# Engineering a nanobody against an archaeal deaminase

The target is an archaeal protein containing a CMP/dCMP-type deaminase domain. Its binding site combines a helix bearing hydrophobic and charged side chains with a neighboring β-strand.

Target sequence: MMAARRPSMDEYFLELARVVGLRSTCLRRKFGAVIVKDGVVLSSGYNGAARKVKDCLEVGLCLKDAVGAPHGEGYDVCPAVHAEANAIVNAARSGVSILGGTMYLYGQDAQGRVVEGKPCTFCRRLLINSGIEKIVFKREDGSLGYYDVKEWVRDESLDHQRKIQQYTGKG

Starting nanobody: QVQLVESGGGLVQAGGSLRLSCAASGFTLPIDVMAWYRQAPGKEREWVAAISMIDGSTKYADSVKGRFTISRDNAKNTVYLQMNSLKPEDTAVYYCYVLAGVGYWGQGTQVTVSA

Structure prediction before any mutation:
Amino acid sequence: MMAARRPSMDEYFLELARVVGLRSTCLRRKFGAVIVKDGVVLSSGYNGAARKVKDCLEVGLCLKDAVGAPHGEGYDVCPAVHAEANAIVNAARSGVSILGGTMYLYGQDAQGRVVEGKPCTFCRRLLINSGIEKIVFKREDGSLGYYDVKEWVRDESLDHQRKIQQYTGKG
Amino acid sequence: QVQLVESGGGLVQAGGSLRLSCAASGFTLPIDVMAWYRQAPGKEREWVAAISMIDGSTKYADSVKGRFTISRDNAKNTVYLQMNSLKPEDTAVYYCYVLAGVGYWGQGTQVTVSA
Repeated sequence: MMAARRPSMDEYFLELARVVGLRSTCLRRKFGAVIVKDGVVLSSGYNGAARKVKDCLEVGLCLKDAVGAPHGEGYDVCPAVHAEANAIVNAARSGVSILGGTMYLYGQDAQGRVVEGKPCTFCRRLLINSGIEKIVFKREDGSLGYYDVKEWVRDESLDHQRKIQQYTGKG
Repeated sequence: QVQLVESGGGLVQAGGSLRLSCAASGFTLPIDVMAWYRQAPGKEREWVAAISMIDGSTKYADSVKGRFTISRDNAKNTVYLQMNSLKPEDTAVYYCYVLAGVGYWGQGTQVTVSA
């Protein structure tokens, strides 16, 4: 393969994801996602309350902060839909196929510093079923990171088996 | 109905300048990004420049940095591409692109740069 895609295209698509994330009304962290195939952005999404649901910016309070939930916990008390899920749903609403696509995911904190975006377990399952093959993200040090979605199929199987053993004592 | 209207293309001699514009209308979702792509005969479409309609930040392809400037008028949902020091290699159809939940493409405007 010749030099068909330069590194600057990944930086470009991550910049688009960053910009999309600026729409987020989350007081803790803003995430943006774009889904790309054949050099073109097919869809985008950012984290936020479901459509027409009052968001944290409108109420002026993050419920997870109010109840003291640590980062990575308390997902069930927050009304936000993740950027990954919204990008998939926006494509579905518009009849745009994302099969075989690459998702670019950019996270930032309230001060604009990069937050490494790792899809949560629910979003991983959506990404598996969507046919998206790869995730590209920005690390806190400014470098690019990659996830291969087919590896998540194995990880979900192992986690399922682990939970069965944990809750039933069977393997 | 969503409309993207490009204008400003034409024929120009190498070293010259052109200014493209793209007016966006009929969108029901906020426009997040406006951008320009171009496609030369027999080549793949390539990204040229983008501007955030949220914070005004810009990004350029390496091949046009320092020569092209993208700018916006948010009140009119319009983006401009000022193209200076044009080269024959810049000859292409230039497409306006809008990201608002999904992507939208204009019909394109021809730019021809003669030696």

Numbering runs sequentially along each chain, without an antibody scheme. Nothing here is measured: structures are predicted, and each effect reflects a computed interface score.

Initially, the nanobody's CDR1 and CDR2 loops cover the target helix from Tyr12 to Arg23, helped by framework residues Tyr37 and Trp47. CDR3 lies along target Val41 to Ser44. Each variant is built on the running best and compared with it.

## Variant 1

With Leu29→Phe, Ser57→Leu and Leu99→Phe, the nanobody is predicted to bind far worse. Leu99 in CDR3 originally rests against target Val41 and Ser44, where a rigid ring may fit poorly. The variant cannot be placed reliably, so this remains an inference.

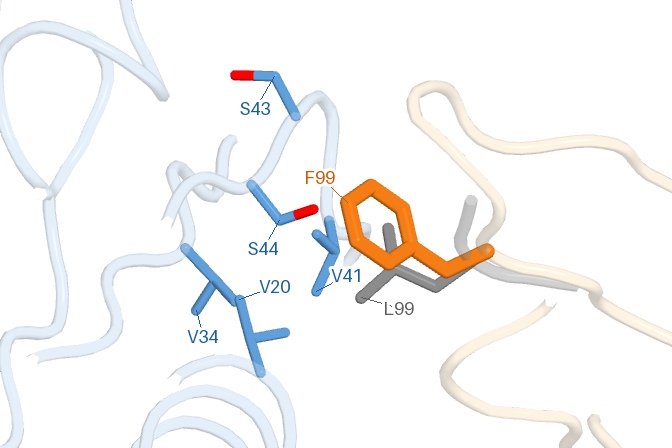
Leu99→Phe, overlaid on the earlier pose near target Val41 and Ser44, with the old side chain gray, the new orange and the target blue. These views use one predicted model apiece and draw its polar contacts as dashes; the text goes by what most predictions agree on, which may be fewer bonds.

## Variant 2

Ile54→Asp, Leu99→Gln and Val102→His make the modelled interaction much weaker. All three replace hydrophobic interface residues with polar ones, including Ile54, which covers target Val19, Leu22 and Arg23. No dependable pose emerges, but lost nonpolar contact is a plausible cause.

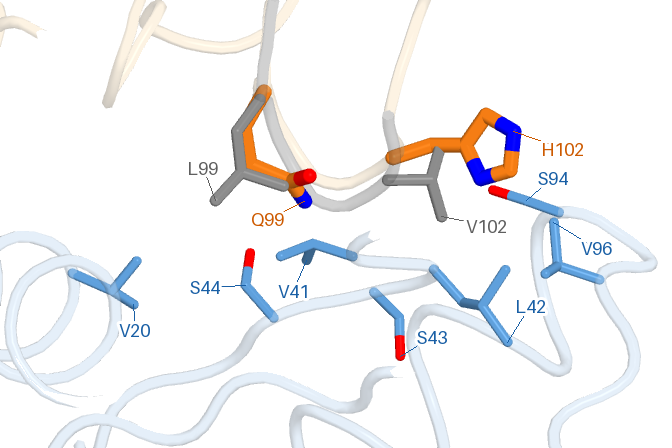
Val102→His and Leu99→Gln, overlaid on the earlier pose near target Val41, Ser43 and Ser94.

## Variant 3

The predicted effect of Leu29→Ala, Asp55→Glu and Lys59→Arg is negative. In the starting CDR2, Asp55 forms a salt bridge with target Arg18, and Lys59 lies against target Glu15. Both charges survive, so side-chain size may matter, although the new geometry is uncertain.

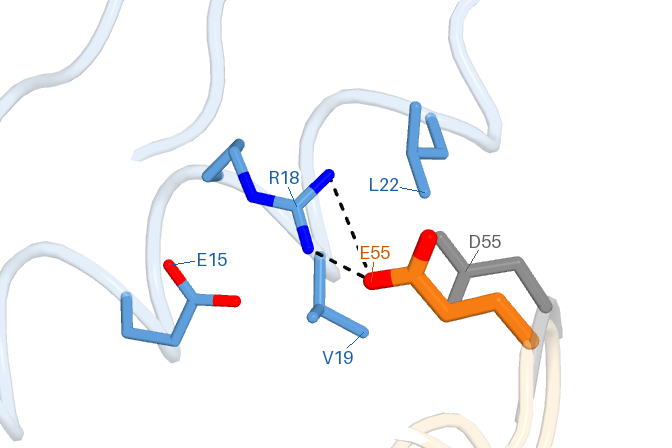
Asp55→Glu beside target Arg18 and Leu22.

## Variant 4

Asp32→Trp, Asp55→Leu and Val102→Thr sharply reduce predicted binding. The two aspartates pair with target Arg23 and Arg18, respectively, and neutral replacements cannot form those salt bridges. That loss probably contributes, though there is no trustworthy pose to inspect.

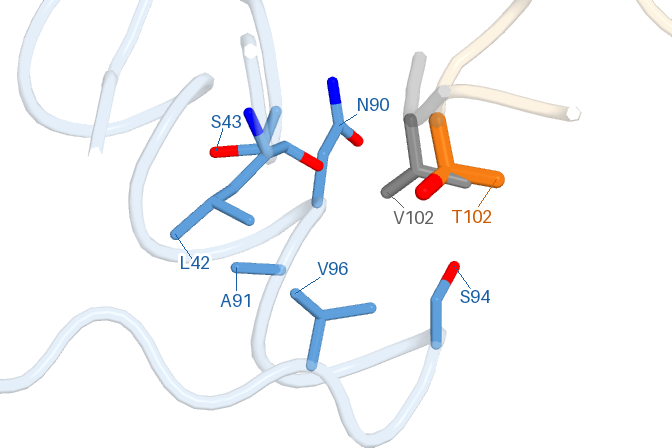
Val102→Thr, overlaid on the earlier pose near target Ser43 and Ser94.

## Variant 5

Combining Met53→Ala with Val102→Thr gives a design that is inferior by the score. Met53 has no consistent target contact, whereas Val102 meets target Ser43 and Ser94. Threonine's hydroxyl may be unwelcome there, or Met53 may support CDR2; the uncertain placement leaves both possibilities open.

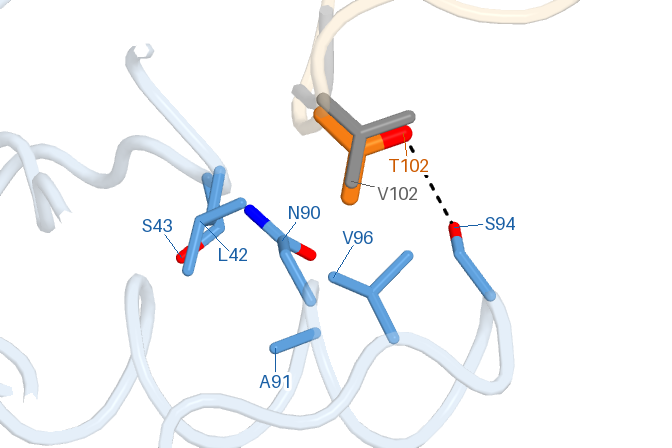
Val102→Thr beside target Ser43, Ser94 and Val96.

## Variant 6

After Ile54→Leu and Lys59→Arg, the modelled interaction gets much weaker. Leucine changes the branching against target Val19, Leu22 and Arg23, while arginine brings a broader charged group toward target Glu15. Without a reliable pose, the contacts cannot explain so large a loss.

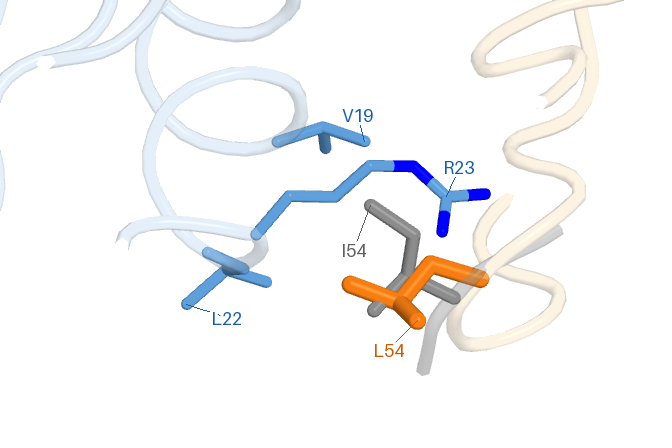
Ile54→Leu beside target Val19, Leu22 and Arg23.

## Variant 7

The variant carrying Pro30→Asp and Lys59→Leu is predicted to bind far better. In CDR1, Asp30 keeps proline's contact with target Arg23 and adds a salt bridge to it. Leu59 still touches target Glu15 and now also meets Tyr12, whose ring suits a nonpolar neighbor. Either swap could drive the gain, and both enter the running best.

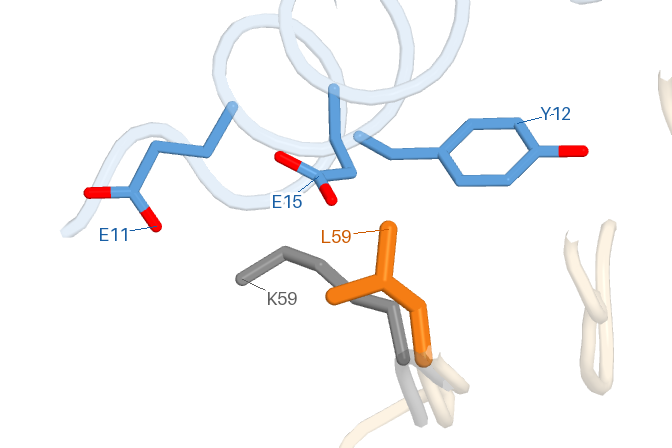
Lys59→Leu beside target Tyr12 and Glu15.

## Variant 8

Asp55→Ser with Leu99→Tyr has a strongly negative predicted effect. Serine gives up the charge that pairs with target Arg18, and tyrosine may crowd target Val41 and Ser44. As with phenylalanine at binder position 99, the complex is poorly defined and the ring is not tested alone.

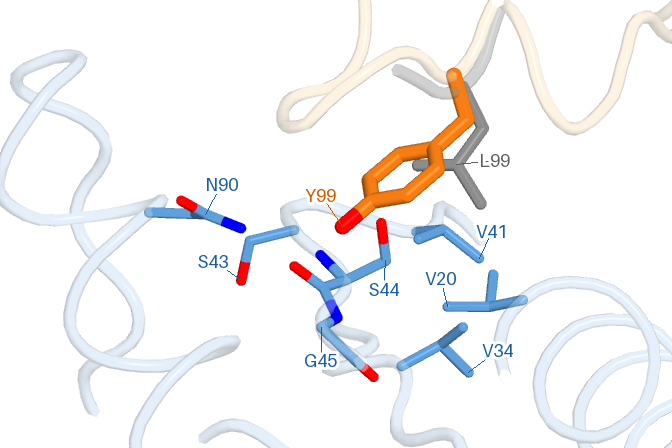
Leu99→Tyr, overlaid on the earlier pose near target Val41 and Ser44.

## Variant 9

With Leu29→Gly, Asp30→Pro and Leu59→Lys, predicted binding is greatly reduced. The last two swaps undo variant 7, presumably sacrificing its added contacts with target Arg23 and Tyr12. Glycine may also loosen CDR1, but the new pose is too doubtful to tell.

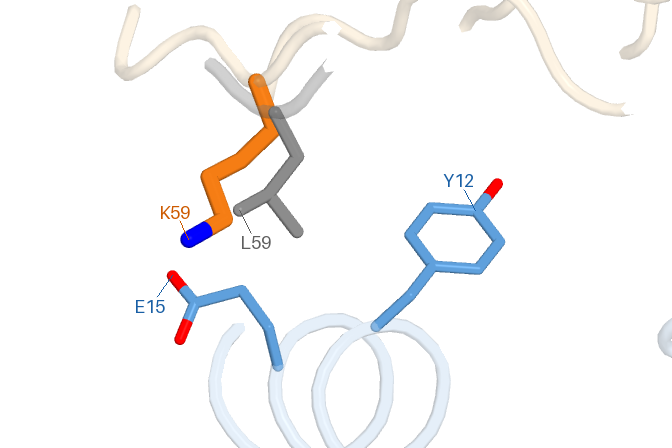
Leu59→Lys beside target Tyr12 and Glu15.

## Variant 10

Leu29→Ser, Asp30→Glu and Gly56→Asp make the modelled interaction much stronger. Glu30 retains the salt bridge to target Arg23, Ser29 loses leucine's glancing contact with target Arg51, and position 56 has no stable partner before or after.

These contacts do not explain the gain, although extra negative charge may complement the site's arginines. All three swaps are carried forward.

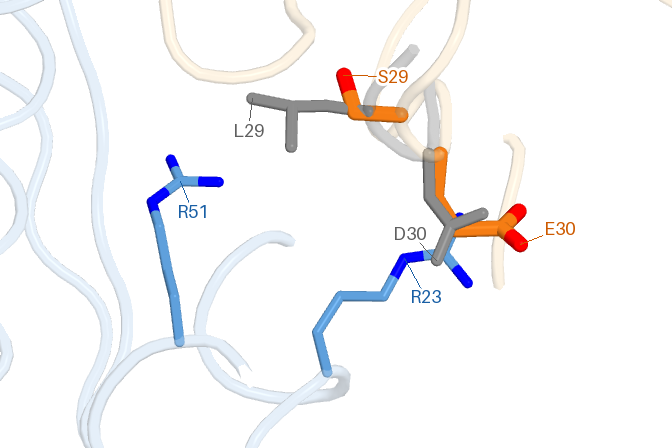
Asp30→Glu and Leu29→Ser with target Arg23 and Arg51.

## Variant 11

The design with Asp32→Gln, Ser57→Glu and Thr58→Ile is far inferior by the score. Gln32 trades a salt bridge with target Arg23 for a hydrogen bond to target Ser44. Glu57 replaces a hydrogen bond to target Arg18 with a salt bridge, but may be repelled by nearby target Glu15. Position 58 stays out of steady contact.

Binder Ile31 also loses its backbone hydrogen bond to target Arg23, and binder Val33 leaves target Val19, suggesting that CDR1 shifts.

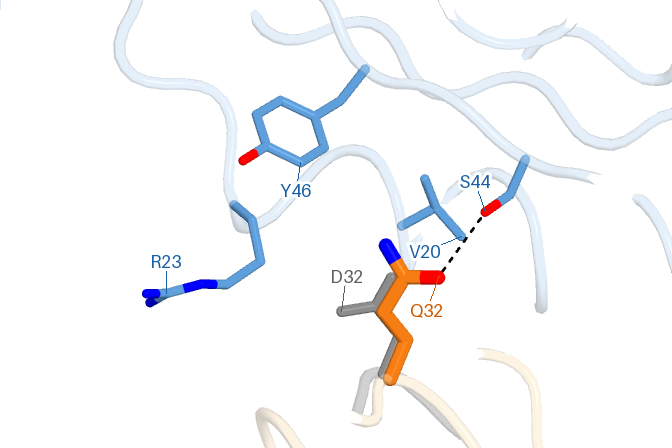
Asp32→Gln among target Val20, Arg23 and Ser44.

## Variant 12

Gly101→Val, Val102→Leu and Gly103→Ser, all in CDR3, improve predicted binding. Val101 preserves the backbone hydrogen bonds to target Ser44 and adds contact with Asn90, perhaps filling space that glycine leaves empty. Leu102 keeps target Ser43 and Ser94 but loses Val96. Ser103 hydrogen-bonds to the backbone of target Val41, replacing glycine's backbone bond to Leu42.

Elsewhere, binder Tyr37 engages target Tyr12 as Trp47's hydrogen bond and Ala50's contact there disappear. Binder Ser57 gains a hydrogen bond to target Glu15, while binder Tyr97 loses one to target Val41. No single swap can be credited, and all three join the running best.

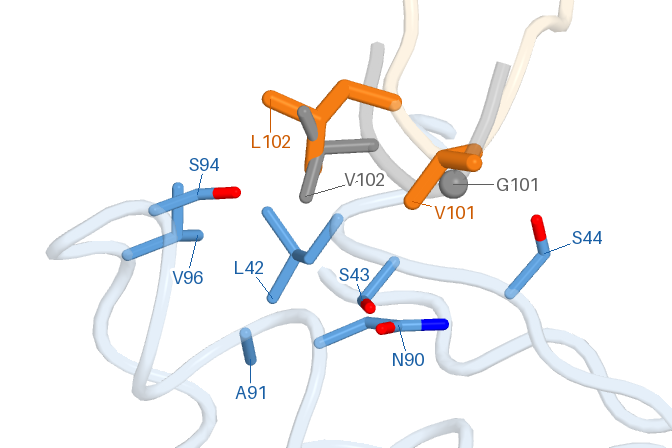
Val102→Leu and Gly101→Val beside target Ser44, Asn90 and Ser94.

## Variant 13

For Ser52→Gly, Asp55→Met and Leu102→Glu, the predicted effect is strongly negative. The swaps remove a side chain touching target Val19 and the charge facing Arg18, and put a carboxylate where leucine meets target Ser43 and Ser94. Each could be costly, but no credible pose results.

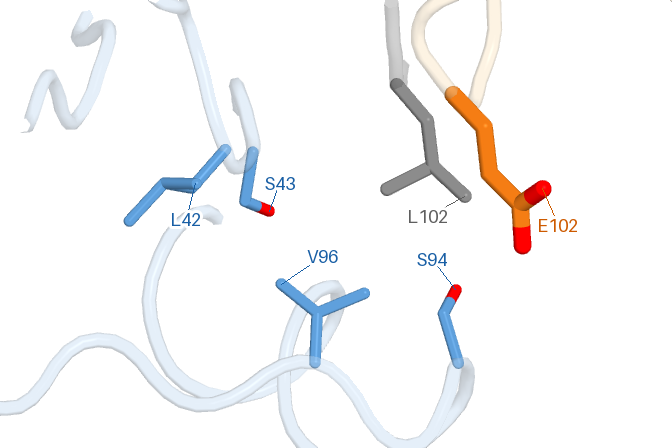
Leu102→Glu, overlaid on the earlier pose near target Ser43 and Ser94.

## Variant 14

Given Ile54→Leu, Val101→Lys and Ser103→Pro, the nanobody is predicted to bind worse. Leu54 no longer reaches target Val19. Lys101 keeps the backbone bonds to target Ser44, but loses Asn90 and brings positive charge near target Arg51. Pro103 leans on target Val41 and Leu42 without serine's hydrogen bond, while binder Leu99 shifts from target Val41 to Ser44. Repulsion and poorer fit may both contribute.

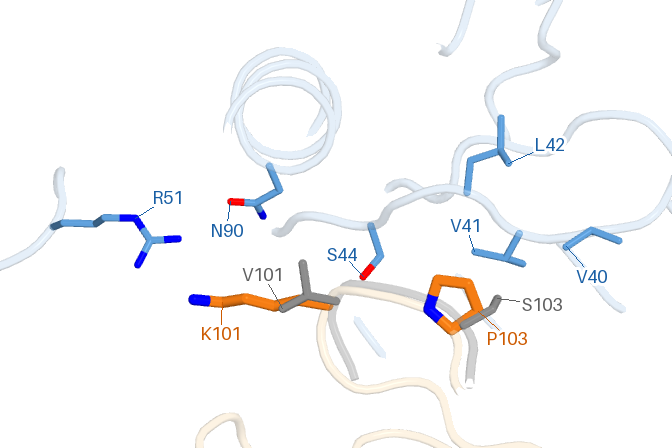
Val101→Lys and Ser103→Pro with target Val41, Ser44 and Arg51.

## Variant 15

Ile54→Pro, Asp55→Tyr and Leu102→Gly leave the modelled interaction far weaker. They replace CDR2's partners for target Arg18, Val19 and Leu22, and delete the side chain facing target Ser43 and Ser94. The arrangement is unresolved, but both halves of the interface probably suffer.

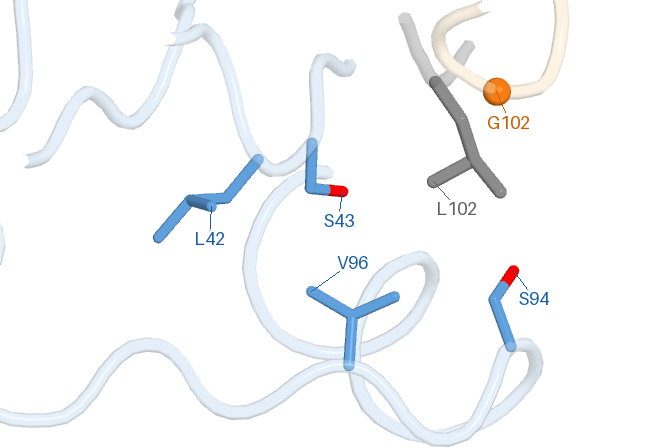
Leu102→Gly, overlaid on the earlier pose near target Ser43 and Ser94.

## Variant 16

With Ser52→Asp, Ile54→Val and Ser57→Ala, predicted binding falls steeply. Aspartate would put charge against target Val19, valine offers less nonpolar surface, and alanine lacks the hydroxyl that bonds to target Glu15 and Arg18. These explanations are tentative because the variant's placement is unreliable.

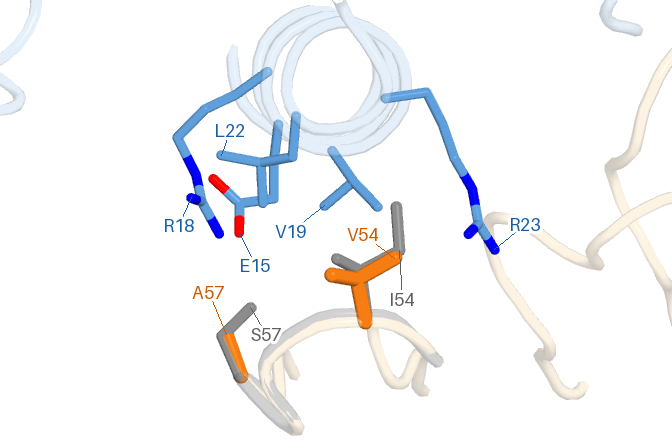
Ile54→Val and Ser57→Ala, overlaid on the earlier pose near target Glu15, Arg18 and Val19.

## The final design and what the target favors

Variant 12 is the overall best. It has a confidently modelled interface and is predicted to bind far better than the start. It carries Leu29→Ser, Pro30→Glu, Gly56→Asp, Lys59→Leu, Gly101→Val, Val102→Leu and Gly103→Ser.

Final sequence: QVQLVESGGGLVQAGGSLRLSCAASGFTSEIDVMAWYRQAPGKEREWVAAISMIDDSTLYADSVKGRFTISRDNAKNTVYLQMNSLKPEDTAVYYCYVLAVLSYWGQGTQVTVSA

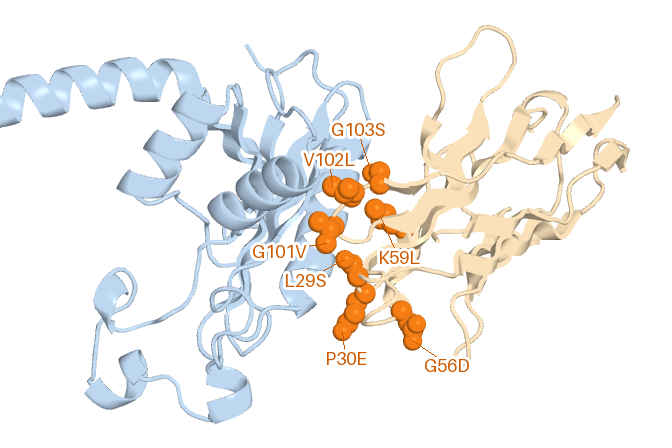
The final complex, with the target pale blue, the nanobody pale orange and side chains that differ from the start as orange spheres.

Because every variant combines swaps, preferences at single positions are inferred. Along the helix, the predictions favor acidic binder residues at 30 and 32 for target Arg23, and aspartate at 55 for target Arg18. Serine at 57 suits the oppositely charged target pair Glu15 and Arg18. Nonpolar coverage comes from binder Val33 and Ile54 around target Val19, and from binder Tyr37, Trp47 and Leu59 around target Tyr12.

Along the strand, the predictions favor aliphatic side chains at binder positions 99, 101 and 102, with hydrogen bonds from the backbone at 101 and from serine at 103. They disfavor combinations that remove the acidic partners of the target's arginines, replace binder Ile54 even conservatively, put a ring at 99, add positive charge at 101 or make 102 polar.